Client: Which surface of the target does the binder cover?

Consultant: A mostly helical patch on a tail protein from a viral metagenome, where aromatic and aliphatic side chains lie among arginines. The binder, an 83-residue minibinder, meets it mainly with helices 3 and 4 and the loop between them. The structures and binding outcomes here are computational estimates, and none has been measured.

Client: The target sequence is: MTPDYILTIALRRSGYHNPTPEQKTNARDYLNMIKTELEGETTWRFLYKVGSITTVAAQREYSLASDVLEPGGFFDYTNGRPISTVHPSDVDDADPDQDFDGEPGRVALTSLNTTTGYWQVDLYPTPDTAGDEIKYRYYATLADLVAGDDDTDLAPKYPRYIQAPLLWGTCGMYKGEKENDSEAFEWQRYSASKKNALAINRRLAVPQRIQMPSSVDTSSFLIHGAVQVD

The starting binder is: MTDEEILEELEKLKEDEDIDLEDFVKVMEAAVKQLEKKKTKKDFLKFFKKVVAIASQAVVSEEIVDKSDEFFDEMLKMLKKKK

Computed backbone of the complex, before any changes:
Amino acid sequence: MTPDYILTIALRRSGYHNPTPEQKTNARDYLNMIKTELEGETTWRFLYKVGSITTVAAQREYSLASDVLEPGGFFDYTNGRPISTVHPSDVDDADPDQDFDGEPGRVALTSLNTTTGYWQVDLYPTPDTAGDEIKYRYYATLADLVAGDDDTDLAPKYPRYIQAPLLWGTCGMYKGEKENDSEAFEWQRYSASKKNALAINRRLAVPQRIQMPSSVDTSSFLIHGAVQVD
Amino acid sequence: MTDEEILEELEKLKEDEDIDLEDFVKVMEAAVKQLEKKKTKKDFLKFFKKVVAIASQAVVSEEIVDKSDEFFDEMLKMLKKKK
């Protein structure tokens, strides 16, 4: 469905069959509030992404992708090695003078960049080689929907099971001041569709790394639907 | 149709990307008939909540959403008449 569809239904259910642009803007603000609430409800599989860092020699600090809400595991794709996530004080304790350069084995989440708002990380040791690719897993934020998005299908960026609680939550929000059985029913539909979305999310396997036995032919070895071999 | 058969048919329709309106209407009409048979408000609410939870996922078109609202309004009126 589109954002315009959600806004139209929410407004119609509140008695606004010929909405003004201002009423649509208010409904979109409610849609974005529900989006943000759902986004923070759990670690959603559809928000699970892979980012990349390209190393620069003698550079310790790196910015993560702009949409990172919650960063996860890091892996040196170029050298085929995992990178341990550590507390920033562990890096400070290991190299207080910041003098060691080498192949990074540790990453620390330091702070938000004060200009961009992006997550910053320190690599330890500081890379001595440029052009190495470090990949990381993360959970993304969703940008707010704007008027320019109204006619664009929410799929595939928003799975159908997320679209339903977006619809009903927006309906509930717009009815908010004039409580009656109708508002309570919208929140019942939101609650039911959210529970269903959470159940679907729990069934979706997060890809996981499988350590293969050295004596086993990996070309024929399959484990149930969460298999990822490196 | 039994309660379980209705819920199973709604689950199948919910997963369809292109829900046939006639099929949806038939299943929702069967749900109304089963709700009419409920003797107590407790038994009514038990089945009604399950129908709402599944049918609320059938958000594939404005036509289906509009039709589900008509059925839910009817079911809410029936609920007010129980006991």
């Amino acid at each position: 469905m589109t954002p315009d569809y959600i806004l139209t239904i929410a407004l119609r259910r509140s008695g606004y069959h010929n909405p003004t642009p201002e009423q649509k803007t208010n409904a979109r603000d409610y849609l974005n509030m529900i989006k943000t609430e759902l986004e923070g409800e759990t670690t959603w599989r559809f928000l699970y992404k892979v980012g990349s860092i390209t190393t620069v020699a003698a550079q310790r600090e790196y910015s993560l992708a702009s949409d990172v809400l919650e960063p996860g595991g890091f892996f040196d794709y170029t050298n085929g090695r995992p990178i341990s996530t550590v507390h920033p004080s562990d890096v400070d304790d290991a190299d207080p003078d910041q003098d060691f350069d080498g192949e990074p084995g540790r990453v620390a989440l330091t702070s938000l960049n004060t200009t961009t708002g992006y997550w910053q990380v320190d690599l330890y040791p500081t890379p001595d080689t440029a052009g190495d690719e470090i990949k990381y897993r993360y959970y993304a934020t969703l940008a707010d929907l704007v008027a320019g998005d109204d006619d664009t299908d929410l799929a595939p960026k928003y799975p159908r099971y997320i679209q339903a609680p977006l619809l009903w939550g927006t309906c509930g929000m717009y009815k908010g001041e004039k409580e009656n059985d109708s508002e309570a029913f919208e929140w019942q539909r939101y609650s039911a569709s959210k529970k269903n979305a959470l159940a679907i999310n729990r069934r979706l396997a997060v890809p996981q790394r499988i350590q293969m036995p050295s004596s086993v032919d990996t070309s024929s070895f399959l484990i149930h639907g969460a298999v990822q071999v490196d | 149709m039994t309660d379980e058969e209705i819920l199973e048919e709604l689950e199948k329709l919910k997963e369809d990307e292109d829900i046939d309106l006639e099929d949806f209407v038939k299943v929702m009409e069967a749900a109304v008939k089963q709700l009419e048979k409920k003797k107590t408000k407790k038994d009514f609410l038990k089945f009604f909540k399950k129908v709402v939870a599944i049918a609320s996922q059938a958000v594939v078109s404005e036509e289906i959403v509009d039709k589900s609202d008509e059925f839910f309004d009817e079911m809410l009126k029936m609920l007010k008449k129980k006991k």

How does the binder edit E62->D change affinity for the target?

Consultant: It probably lowers it. In helix 4, E62 rests against target Y5 and hydrogen-bonds to it through the backbone. Aspartate keeps the charge but gives no reliable pose, suggesting that reach matters.

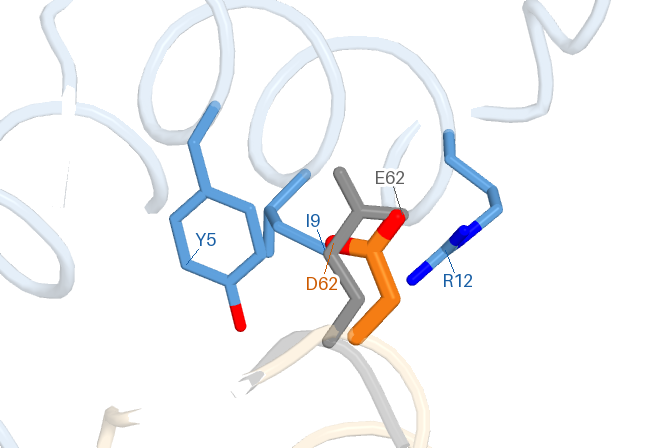
E62->D near target Y5, I9 and R12, with the old side chain gray, the new one orange and target residues blue. In every panel, a dashed line is a polar contact in that particular model; the text counts only contacts that most of the models share.

Client: Rank D66->G against the running best, still the starting design.

Consultant: The running best is predicted to bind more strongly. D66, also in helix 4, forms a salt bridge with target R12. Glycine cannot, and may loosen the helix; the pose becomes uncertain.

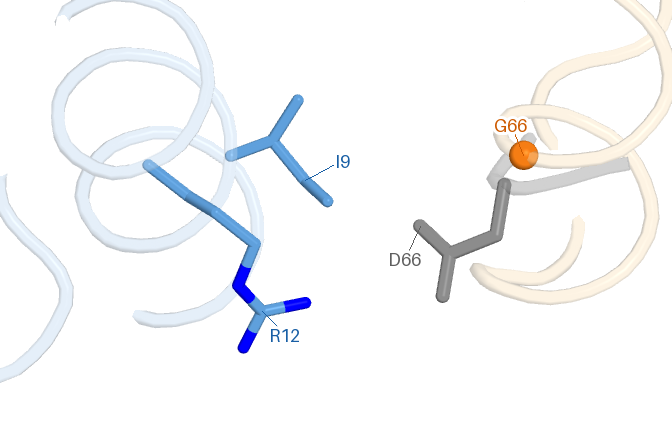
D66->G near target I9 and R12.

Client: Does E62->G make the association less stable?

Consultant: Yes, in the prediction. Glycine leaves no side chain to lie against target Y5, which may be why no dependable arrangement emerges.

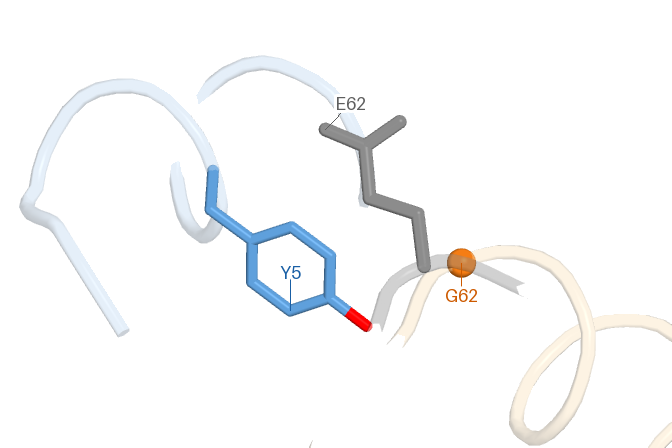
E62->G beside target Y5.

Client: Do Q57->N, E62->V and D66->R together improve or spoil binding?

Consultant: They are expected to spoil it. Loop residue Q57 touches target S193 and hydrogen-bonds to N196, and asparagine is shorter. Valine alters the contact with target Y5, while arginine puts a like charge by R12. The pose is unclear, and no single edit can be blamed.

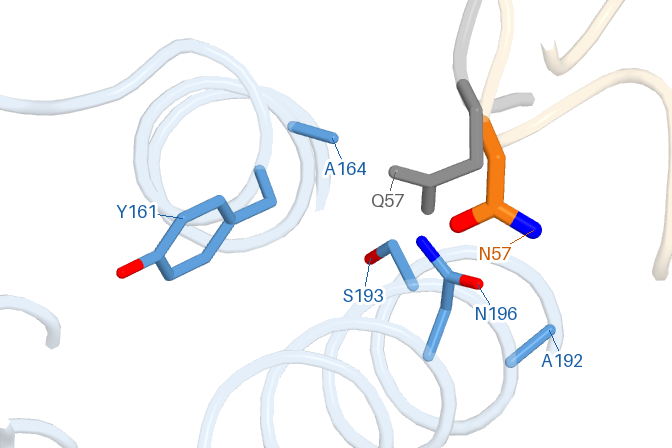
Q57->N near target Y161, A164, A192, S193 and N196.

Client: Is the variant with K49->N, V59->P and V60->L a stronger or weaker binder?

Consultant: A stronger one, as modelled, and it becomes the running best. Oddly, proline gives up V59's contacts with target M1, A164, L167 and W168, while positions 49 and 60 still only graze target Q188 and R160. Elsewhere, binder F48, V52 and D69 gain packing on target F185, Q188 and R13 respectively, though F72 leaves target R189. A stiffer loop may reseat the binder, but the credit cannot be divided.

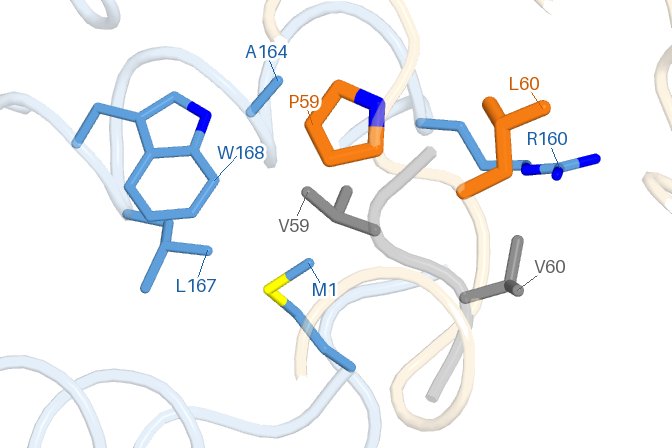
V59->P and V60->L near target M1, R160, A164, L167 and W168.

Client: What does A53->E do to affinity?

Consultant: It probably raises it, so the edit is kept. Alanine in helix 3 hardly reaches target A192. Glutamate lies against it and forms a salt bridge with target K195, apparently outweighing the lost contact between binder V52 and target R189.

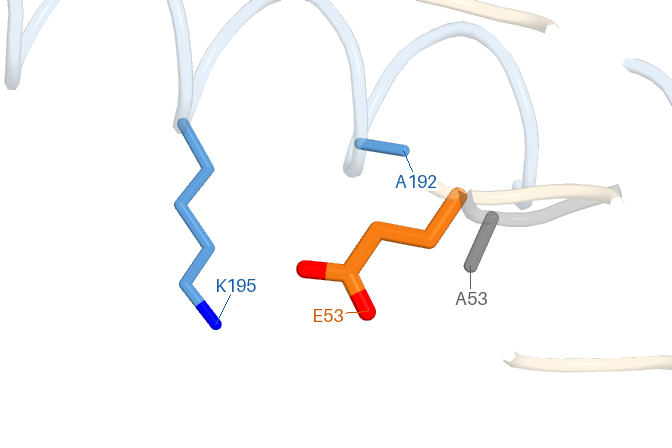
A53->E beside target A192 and K195.

Client: How does P59->F with E62->Y rank against the running best?

Consultant: The running best looks far stronger in the prediction. P59 now touches target R160, and E62 lies on Y5. Two aromatic rings may crowd these sites, but the variant has no trustworthy pose to show it.

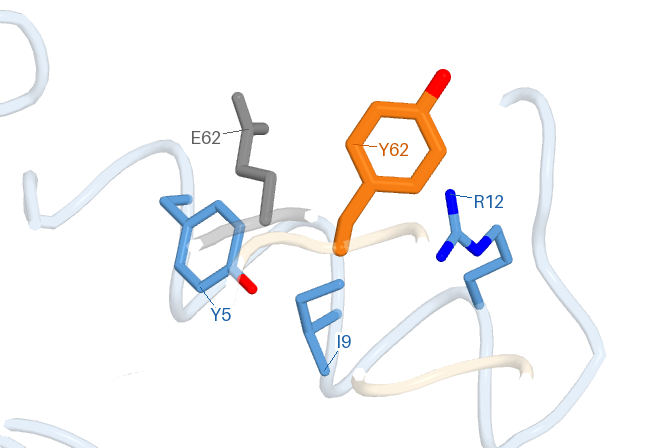
E62->Y near target Y5, I9 and R12.

Client: Do Q57->A and P59->W make the association less stable?

Consultant: No, computed stability is about the same, and the running best stays. Alanine still touches target N196, while tryptophan loses proline's contact with R160 and finds no lasting partner. Binder K14 gains a hydrogen bond to target N196, perhaps offsetting lost packing of V65 on target Y5 and D69 on R13.

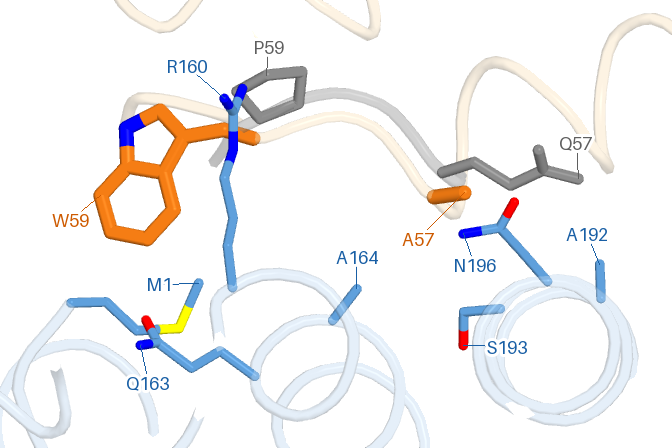
Q57->A and P59->W near target M1, R160, Q163, A164, A192, S193 and N196.

Client: Does the step with E53->A, D69->N and F72->W improve or spoil binding?

Consultant: It is predicted to spoil it badly, leaving no settled pose. It removes the charges pairing E53 with target K195 and D69 with target R13 and R189, and enlarges the ring on target F185. Any of these could contribute.

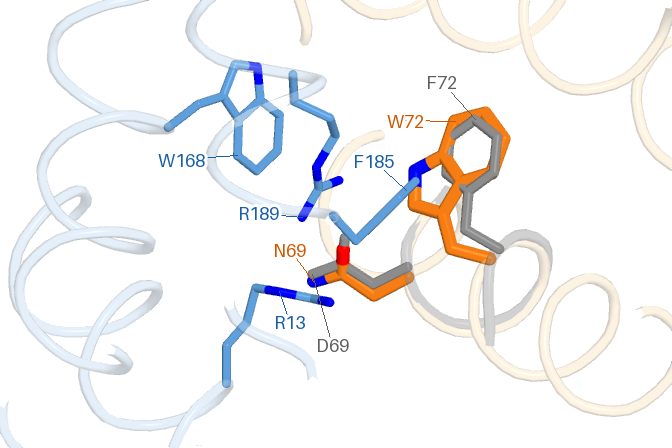
D69->N and F72->W, laid onto the earlier pose, near target R13, W168, F185 and R189.

Client: Is V52->N with F72->M stronger or weaker than the running best?

Consultant: Much weaker, by prediction, with no reliable placement. V52 and F72 both pack on target F185, and V52 also on Q188. A polar amide and a flexible chain plausibly make a poorer seat for that ring.

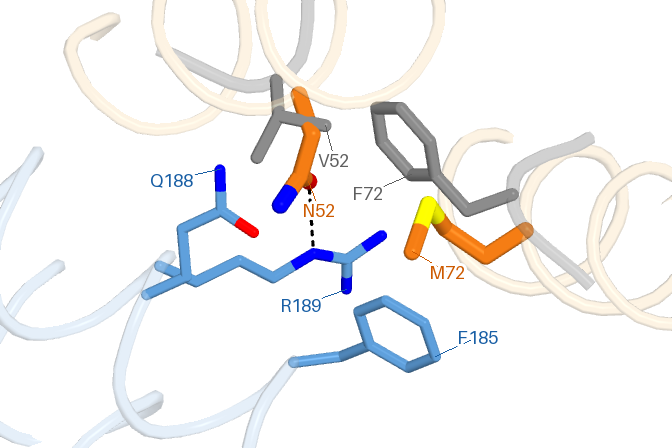
V52->N and F72->M near target F185, Q188 and R189.

Client: How does L76->F affect affinity?

Consultant: It probably lowers it sharply. L76, in helix 4, also leans on target F185. Phenylalanine is hydrophobic too, yet the pose becomes doubtful, so shape seems to matter.

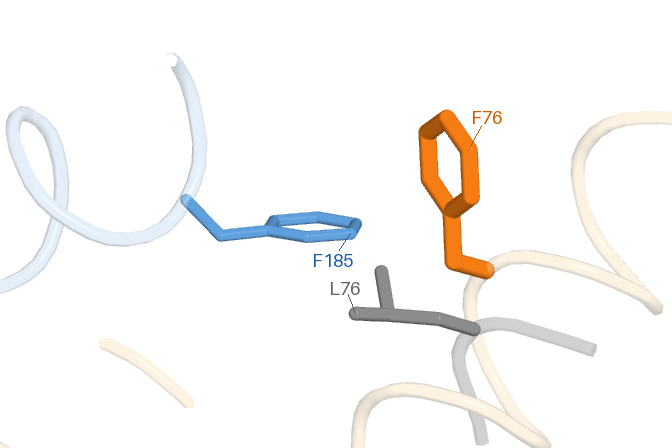
L76->F beside target F185.

Client: Which binds more strongly, the running best or N49->K with E62->R?

Consultant: The running best, by a wide predicted margin. N49 now hydrogen-bonds to target Q188, and lysine may forfeit that. Arginine replaces E62 on target Y5, bringing positive charge near R12. Without a credible pose, the effects cannot be separated.

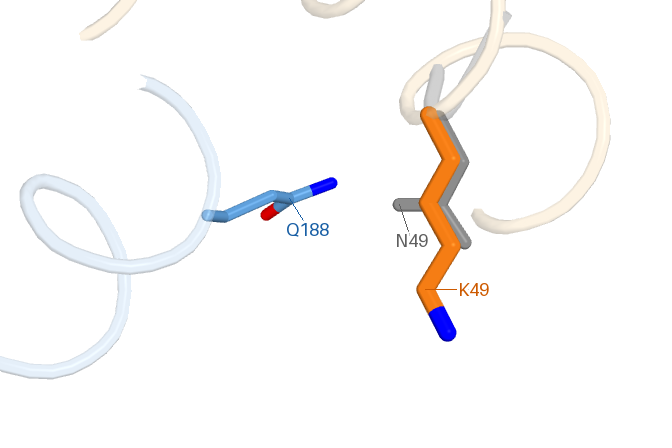
N49->K, laid onto the earlier pose, beside target Q188.

Client: Do V52->G, Q57->E and L60->Q destabilize the association?

Consultant: Yes, greatly in the model, and no clear pose remains. Glycine removes the side chain on target F185 and Q188, glutamate puts a charge by N196, and glutamine replaces a leucine now packed on target M1 and A164. Lost hydrophobic contact is a plausible cause.

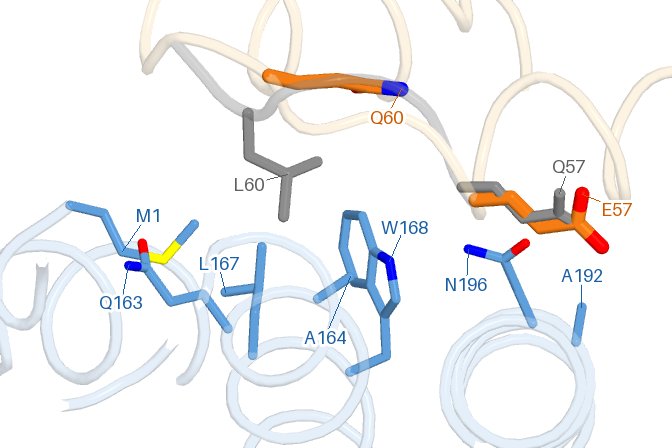
L60->Q and Q57->E, laid onto the earlier pose, near target M1, Q163, A164, L167, W168, A192 and N196.

Client: Does D69->Q tend to improve or spoil binding?

Consultant: It is expected to spoil it severely. From helix 4, D69 forms salt bridges with target R13 and R189. Neutral, longer glutamine gives no convincing pose, suggesting that these arginines want an acid.

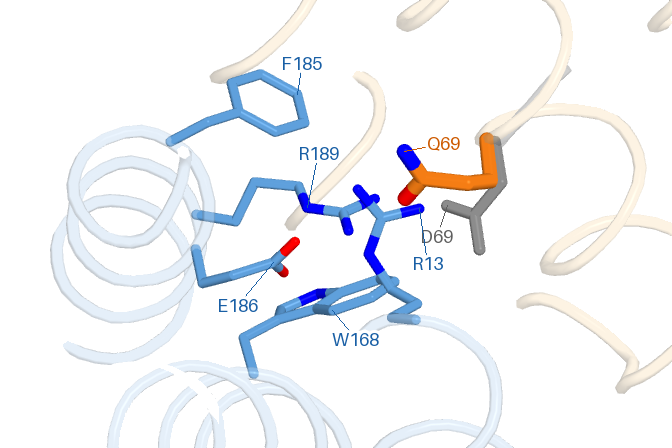
D69->Q, laid onto the earlier pose, near target R13, W168, F185, E186 and R189.

Client: Does T2->S with Q57->R make a stronger or weaker binder?

Consultant: A far stronger one, as computed, and both edits carry forward. Position 2 stays off the target, arginine touches target N196 as glutamine does, and binder L60 gains packing on target W168. These contacts do not fully explain so large a gain.

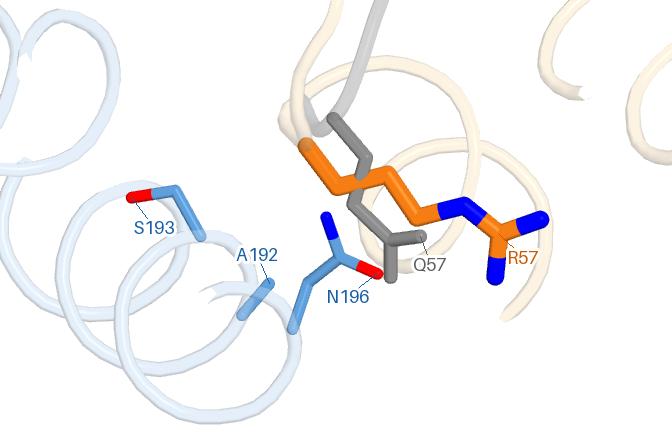
Q57->R near target A192, S193 and N196.

Client: How does L60->M change affinity?

Consultant: It probably lowers it greatly. Leucine packs on target A164 and W168, whereas methionine instead makes a backbone hydrogen bond to target Y5. Binder E62 gains target I9 and R12, but V65 loses packing on target Y5, D69 its packing on R13, and D73 its salt bridge to R13. Branched leucine may hold the binder in better register.

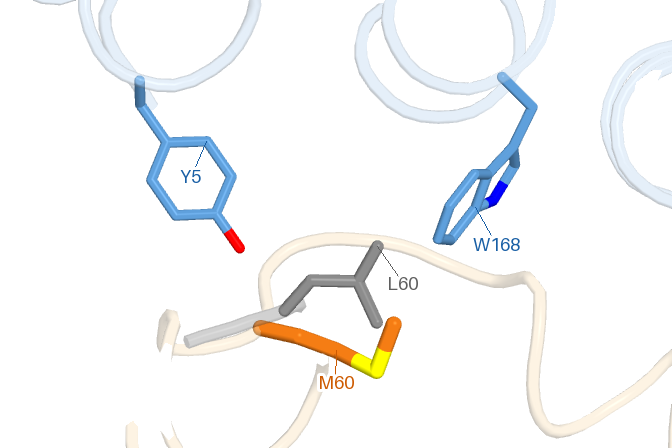
L60->M near target Y5 and W168, with the old binder laid onto the new pose.

Client: Rank V25->I, R57->Q and D66->E together against the running best.

Consultant: The running best is predicted to be much stronger. Position 25, in helix 2, stays off the target, and glutamine still touches target N196. D66 hydrogen-bonds to target Y5 and pairs with R12, but glutamate only brushes R12. Binder E53 and L60 also lose target A192 and W168 respectively. Either interface edit could be responsible.

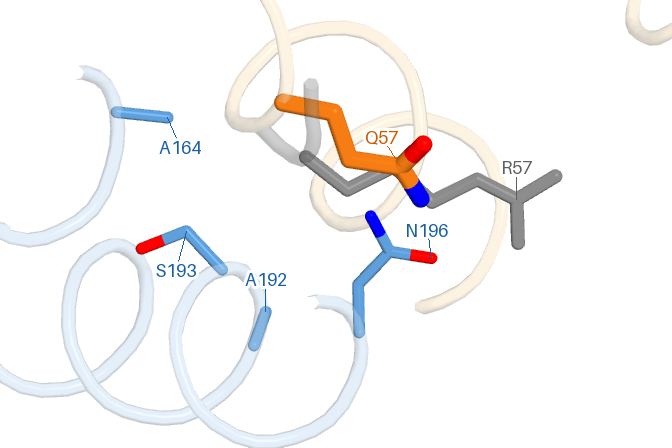
R57->Q near target A164, A192, S193 and N196.

Client: Do D66->T and L76->V make the association less stable?

Consultant: Yes, much less stable in the prediction. Threonine loses the bonds to target Y5 and R12, and shorter valine scarcely reaches F185. Binder P59 gains target A164, but L60 slips off A164 and W168. Both ends of helix 4's contact face seem to loosen.

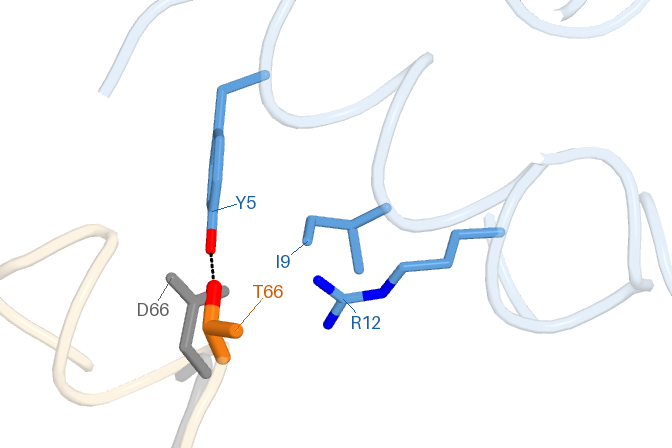
D66->T near target Y5, I9 and R12.

Client: Which design is best overall?

Consultant: The one carrying T2->S, K49->N, A53->E, Q57->R, V59->P and V60->L, predicted to bind far better than the start, with a confidently modelled interface. Its sequence is: MSDEEILEELEKLKEDEDIDLEDFVKVMEAAVKQLEKKKTKKDFLKFFNKVVEIASRAPLSEEIVDKSDEFFDEMLKMLKKKK

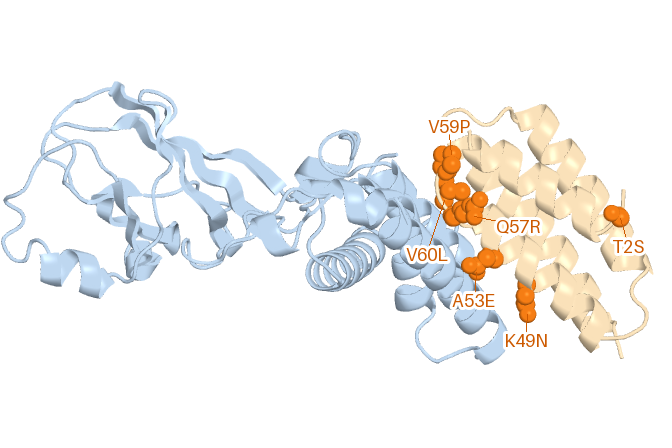
The final complex, target pale blue and binder pale orange, with side chains that differ from the start as orange spheres.

Client: What does this target want from a binder?

Consultant: The predictions favor acids facing its basic residues: binder D66, D69 and D73 against target R12, R13 and R189, and E53 against K195. They favor a fitted hydrophobic seat of binder F48, V52, F72 and L76 around target F185, with L60 on target A164 and W168, and E62 and V65 on target Y5. Arginine at binder position 57 and asparagine at 49 look useful, though neither is changed alone, while position 59 seems more tolerant.

They argue against removing those charges, shortening E62, or making the hydrophobic contacts polar. Even mild edits such as E62->D, L60->M and L76->F are predicted to weaken binding, so length and shape appear to matter alongside chemistry.